Interviewer: The target is phosphohistidine phosphatase SixA from Pseudoalteromonas, with this sequence: MKTLRLVRHAKSSWQDASLDDFDRPLKPKGIRRVTKLAKILGPLLHVQLLTSPARRAFDTAQIIHTICMPNTPVLTLDKLYTFEPNELFSAMTRLELHCSDICVVTHNPAITAVANLLGAPDLDNVVTSGYVEFSANIQSWAQLSAKNTHYIRHLFLD

The starting minibinder is: PFDFDFLRRVFDPNNLFIIVRIIRANYGKMTEEEQKEADAFLLELRAEYLESAGDGVDADEVDDFLDDVI

The predicted pose of the binder on its target:
Amino acid sequence: MKTLRLVRHAKSSWQDASLDDFDRPLKPKGIRRVTKLAKILGPLLHVQLLTSPARRAFDTAQIIHTICMPNTPVLTLDKLYTFEPNELFSAMTRLELHCSDICVVTHNPAITAVANLLGAPDLDNVVTSGYVEFSANIQSWAQLSAKNTHYIRHLFLD
Amino acid sequence: PFDFDFLRRVFDPNNLFIIVRIIRANYGKMTEEEQKEADAFLLELRAEYLESAGDGVDADEVDDFLDDVI
Repeated sequence: MKTLRLVRHAKSSWQDASLDDFDRPLKPKGIRRVTKLAKILGPLLHVQLLTSPARRAFDTAQIIHTICMPNTPVLTLDKLYTFEPNELFSAMTRLELHCSDICVVTHNPAITAVANLLGAPDLDNVVTSGYVEFSANIQSWAQLSAKNTHYIRHLFLD
Repeated sequence: PFDFDFLRRVFDPNNLFIIVRIIRANYGKMTEEEQKEADAFLLELRAEYLESAGDGVDADEVDDFLDDVI
């Protein structure tokens, strides 16, 4: 039995039109909301945190890391910088990790589609700083599928 | 290729939410070049929304709509 946690990066800034999407930073409101999420989640001692390398995702992951799992390094995976649901799903099934639980910080629209594929209740949108939790009856992440994964809950903060 | 010119022709401030939902629904299927064009288009819509609304609109409100996409 493994636990999958999907997190959409916190609210980011559109103010600087000269930045590439990869480089868009978090807004202060976004930092506050994902900090609140991390405090609600509390300690996650055996959870491996994985993140897209995009600035907004990496900075979100650093906040979660500091509060929830400060002794477990954040792993950055280039394949998590994707907006396509099949690419996000494939990135997770190709993990060669021994840990039972992962938390993945990634992007819309891929995260919403993958959450619904894995059993979330037809969510219209996984909001920024949104959190969705699943349990999967698997021995390795390569086995992850809709058939062996069950939705547990989501947390979308105001 | 994705038709940004059509969306530009139909855009007004009252339908921004619908337009960003159309872009969201297609963004994952776009090529990297189309995604860069979509990013630039979202910034164009942002600028037009803020300009048409005058002094009464908070930039955070329009940014909440853009966040629906990516």

Designer: All structures and outcomes here are computed, not measured, with each change's effect inferred from a model of the complex.

Interviewer: What is the predicted verdict on changing the binder's Arg24 to His?

Designer: Very unfavourable; predicted binding falls far below the starting design, our reference. Arg24, in helix 2, hydrogen-bonds to the backbone of target Asp124 and to Asn125, which it also lies against. With His, the model cannot place the binder reliably. The shorter side chain probably cannot reach those partners.

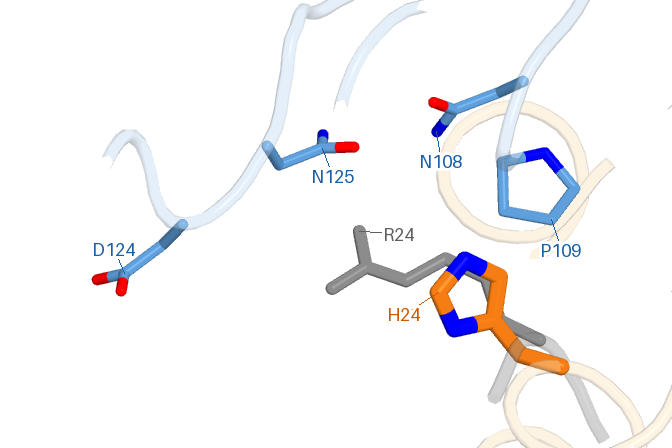
Arg24 to His near target Asp124 and Asn125, with the old side chain gray, the new one orange and target residues blue. Each close-up shows one of several predicted models, with close polar atoms joined by dashes; a bond that most other predictions lack is treated as absent in the text.

Interviewer: Is Arg24 to Val harmful or helpful to the modelled complex?

Designer: Very harmful, and again the binder's position is uncertain. Val's side chain is short and cannot hydrogen-bond, so both failures suggest this site needs a long hydrogen-bond donor.

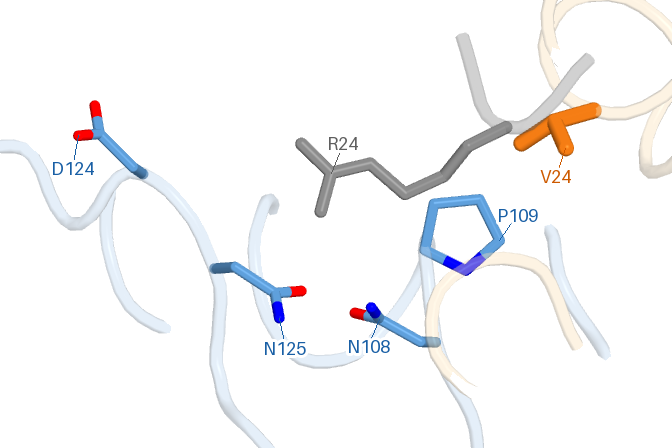
Arg24 to Val, with target Asn108, Pro109, Asp124 and Asn125.

Interviewer: Weaker or stronger: the binder with Asp64 to Arg?

Designer: Predicted to be much weaker. Asp64, in helix 4, forms a salt bridge with target Lys11. The mutant has no dependable modelled arrangement, but putting a positive charge beside that lysine plausibly turns attraction into repulsion.

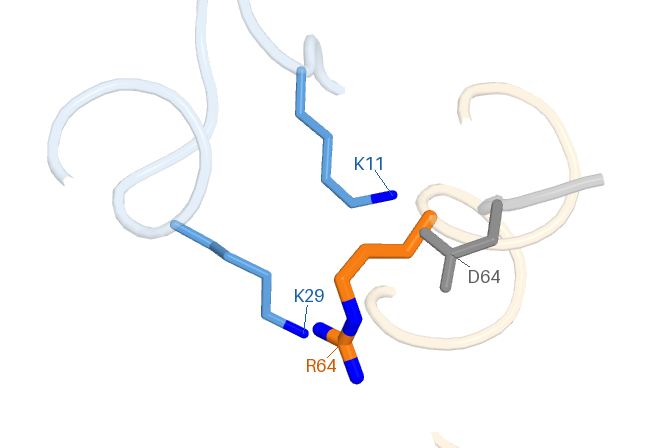
Asp64 to Arg, laid onto the earlier design's pose, with target Lys11 and Lys29.

Interviewer: Is the Asp39 to Tyr mutant predicted to be the better binder?

Designer: Yes, by a wide margin, and it becomes the reference. Asp39, in helix 3, sits close to another negative charge, target Asp21. Tyr instead rests against the target's Trp14, Asp20, Asp21 and Arg24, and hydrogen-bonds to the backbone of its Leu19. The gain probably combines relief from repulsion with a ring that fills the space.

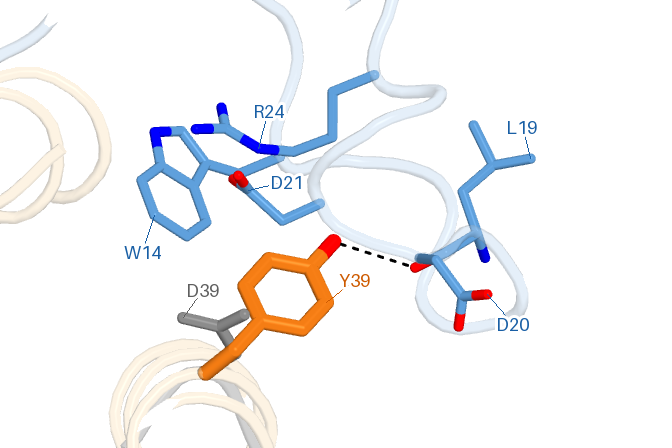
Asp39 to Tyr, with target Trp14, Leu19, Asp20, Asp21 and Arg24.

Interviewer: Do Arg21 to Met and Asp67 to Tyr together leave predicted binding unchanged?

Designer: No, it drops sharply. In helix 2, Met21 gives up Arg21's salt bridge with target Asp124. In helix 4, Asp67 has a salt bridge with target Lys11, a hydrogen bond to Trp14 and a backbone hydrogen bond to Arg8; Tyr67 retains only Trp14 as a partner, through packing and a backbone hydrogen bond. Binder Arg24 also stops packing against Asn125. The lost charge pairs may explain the drop, but neither change can be singled out.

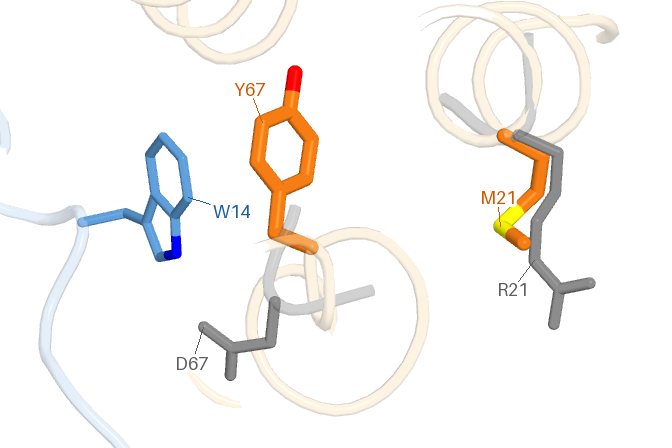
Asp67 to Tyr and Arg21 to Met, with the old binder laid onto the new pose and target Trp14 drawn.

Interviewer: What verdict would you give Leu42 to Met with Asp68 to Leu?

Designer: Favourable; predicted binding goes up, and both join Tyr39 in the reference. Met42, in helix 3, leans on target Trp14 as Leu did. Leu68, in helix 4, keeps the backbone hydrogen bond to target Asn108 and trades a hydrogen bond with Asn125 for packing against it. Binder Ile70 loses its backbone hydrogen bond to target Arg56. Better nonpolar fit may outweigh those losses, though either change could be responsible.

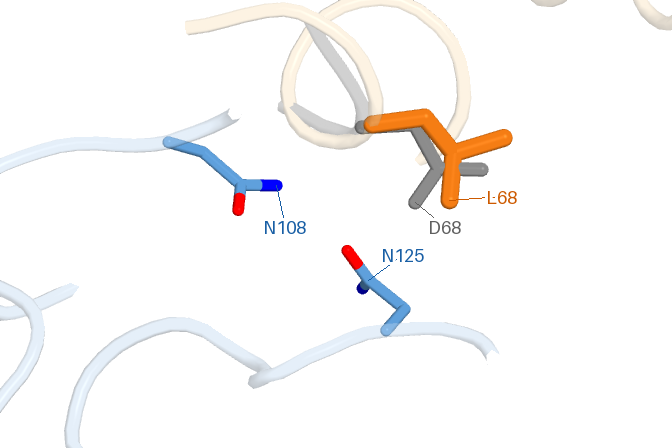
Asp68 to Leu, with target Asn108 and Asn125.

Interviewer: Does Ile23 to Leu harm or help the modelled complex?

Designer: Neither, so Ile stays. This helix 2 position makes no lasting contact with the target in either form, and the side chains are chemically alike.

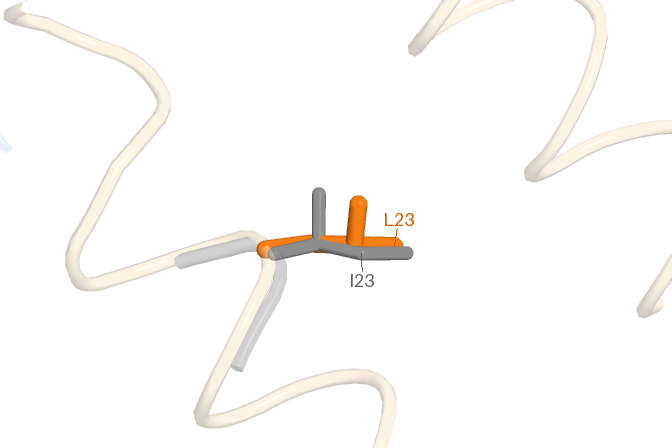
Ile23 to Leu, with no target residue close enough to draw.

Interviewer: Weaker or stronger with Leu43 to His and Asp67 to Asn?

Designer: Weaker in the prediction. His43, in helix 3, keeps Leu's contact with target Ala17 and adds Trp14. Asn67 preserves the hydrogen bonds to target Arg8 and Trp14 but loses the Lys11 salt bridge, and binder Leu68 comes away from Asn125. I suspect the missing charge, though this pair alone cannot establish that.

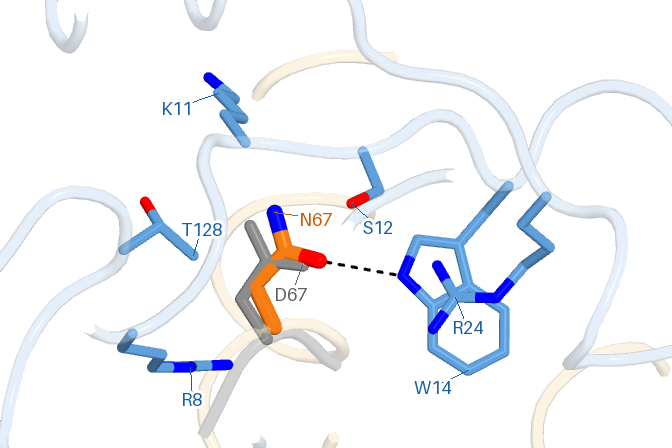
Asp67 to Asn, with target Arg8, Lys11, Ser12, Trp14, Arg24 and Thr128.

Interviewer: Is Asp67 to Asn alone predicted to bind better than the reference?

Designer: No, worse. The same hydrogen bonds survive, while the Lys11 salt bridge and Leu68's packing on Asn125 vanish again. Asn is nearly Asp's shape but neutral, which suggests the negative charge itself matters.

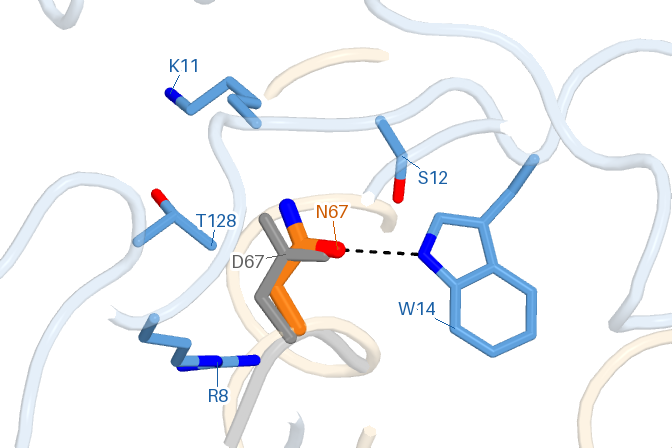
Asp67 to Asn, with target Arg8, Lys11, Ser12, Trp14 and Thr128.

Interviewer: Does combining Phe17 to Gln with Asp67 to Asn leave binding unchanged?

Designer: No, predicted binding goes down. Binder position 17, in helix 2, holds no steady contact with the target as Phe or Gln. The losses match those of Asn67 alone, which is probably enough to explain the result.

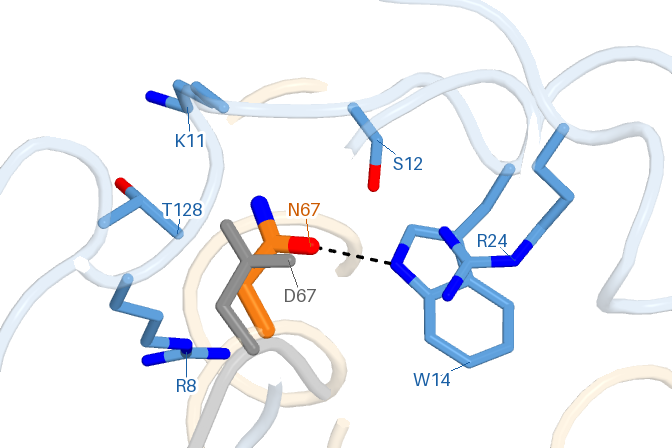
Asp67 to Asn, with target Arg8, Lys11, Ser12, Trp14, Arg24 and Thr128.

Interviewer: And your verdict on the binder's Asn14 to Gly?

Designer: Neutral; predicted binding is flat, and Asn stays. This loop residue does not consistently engage the target, with or without a side chain.

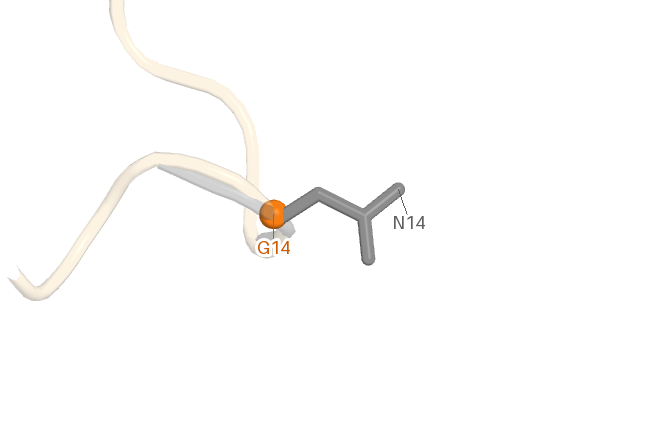
Asn14 to Gly, with no target residue close enough to draw.

Interviewer: Are Arg24 to Glu and Tyr27 to Arg harmful or helpful together?

Designer: Predicted to be very harmful. Glu24 touches target Pro109 but loses the hydrogen bonds to Asp124 and Asn125. Nearby in helix 2, Tyr27 lies against target Phe83 and Pro109, whereas Arg27 keeps only Phe83. Binder Leu43 gains contact with Trp14, but Arg21's salt bridge and Leu68's packing disappear. An acid near Asp124 looks ill suited, although Arg27 may contribute too.

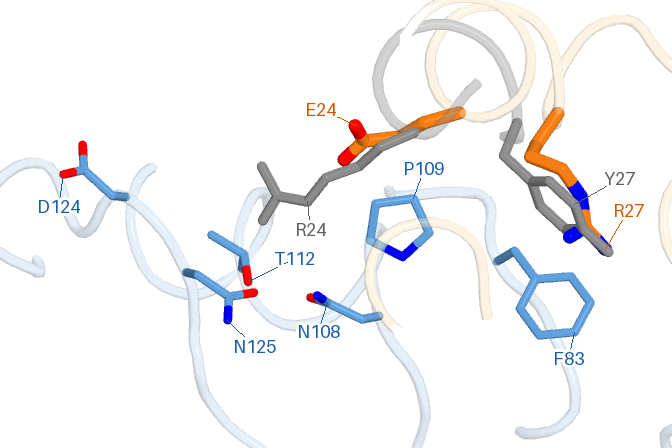
Arg24 to Glu and Tyr27 to Arg, with target residues including Phe83, Pro109, Asp124 and Asn125.

Interviewer: Weaker or stronger with Leu43 to His and Val62 to Ala?

Designer: Neither, by the prediction, so the reference holds. His43 touches target Ala17 and Trp14 and hydrogen-bonds to the Trp14 backbone, with no evident payoff. Position 62, in helix 4, has no regular target partner before or after.

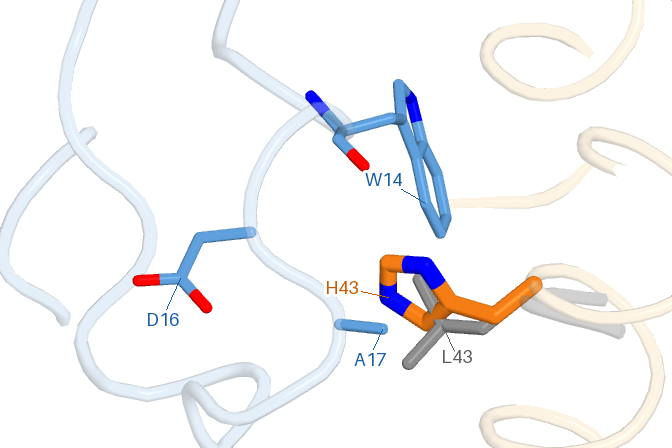
Leu43 to His, with target Trp14, Asp16 and Ala17.

Interviewer: Is Leu43 to His by itself predicted to be the better binder?

Designer: No, comparable, so Leu stays. His again adds Trp14 to the Ala17 contact, showing that extra contact need not bring improvement. This also supports blaming Asn67 for their earlier joint decline.

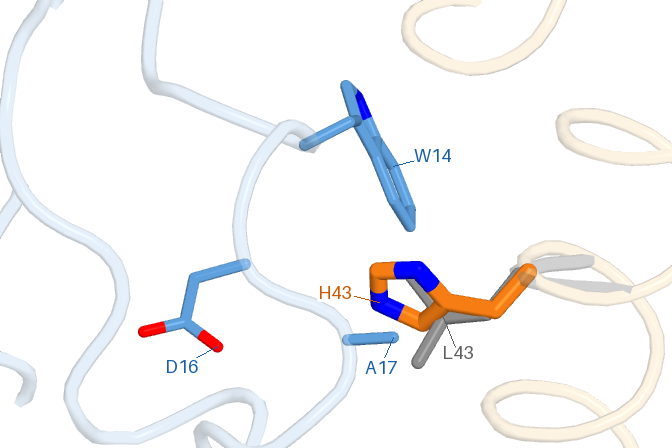
Leu43 to His, with target Trp14, Asp16 and Ala17.

Interviewer: Do Arg24 to Glu and Asp60 to His leave binding unchanged?

Designer: No, predicted binding falls steeply. Glu24 loses hold of target Asp124 and Asn125, and His60, in helix 4, forfeits Asp60's salt bridge with target Lys27. Binder Asp63 also loses Lys27, Met42 leaves Trp14, and Leu68 loses its bond to Asn108. The result fits the other Arg24 replacements, so Asp60's own importance remains unclear.

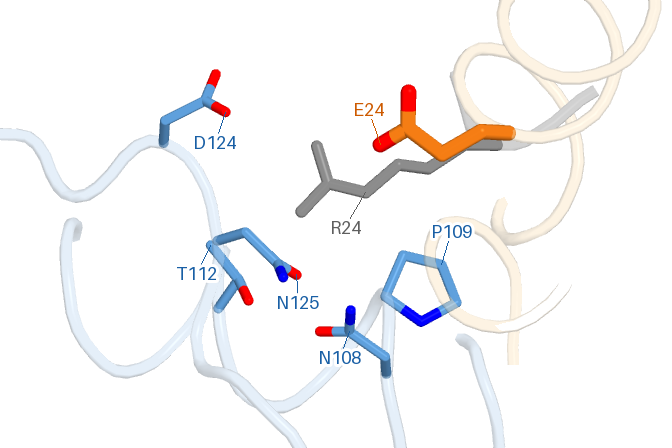
Arg24 to Glu, with target Asn108, Pro109, Thr112, Asp124 and Asn125.

Interviewer: What verdict would you give Glu32 to Lys?

Designer: Neutral in the prediction, and Glu stays. Neither side chain at this helix 3 position settles against the target, which probably explains why reversing the charge is tolerated.

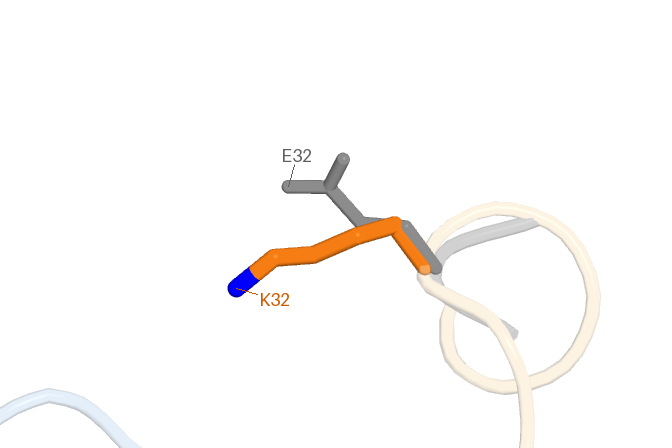
Glu32 to Lys, with no target residue close enough to draw.

Interviewer: Which design is best overall?

Designer: The one carrying Asp39 to Tyr, Leu42 to Met and Asp68 to Leu. It is predicted to bind far better than the start, with a confidently modelled interface: PFDFDFLRRVFDPNNLFIIVRIIRANYGKMTEEEQKEAYAFMLELRAEYLESAGDGVDADEVDDFLDLVI

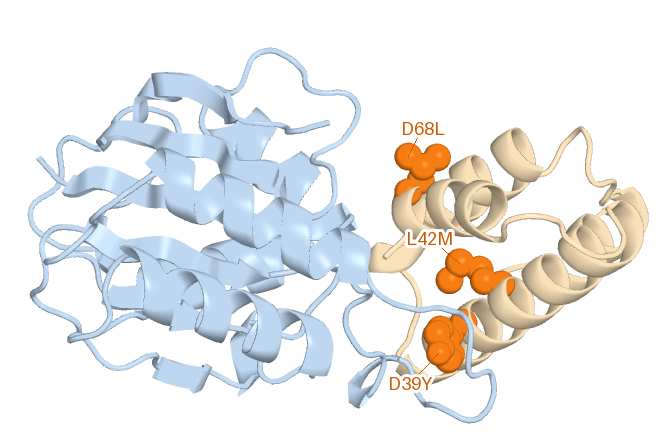
The whole final complex, with the target pale blue, the binder pale orange and side chains that differ from the start as orange spheres.

Interviewer: What does this target want from a binder?

Designer: The predictions favour Arg at binder position 24, donating hydrogen bonds to target Asp124 and Asn125, and acids at 64 and 67 facing target Lys11. They favour Tyr at 39, beside target Trp14 and Asp21, and Met42 with Leu68 as a pair.

Binder Met42, Arg46, Asp63, Leu66 and Ile70 also surround target Trp14. Binder Arg21 pairs with Asp124, Asp60 and Asp63 with Lys27, and Tyr27 covers Phe83 and Pro109, though none of these is tested alone.

The predictions argue against shortening Arg24 or making it acidic, reversing the charge at 64, neutralising 67, or leaving an acid beside target Asp21. Changes at positions that do not engage the target show no predicted benefit.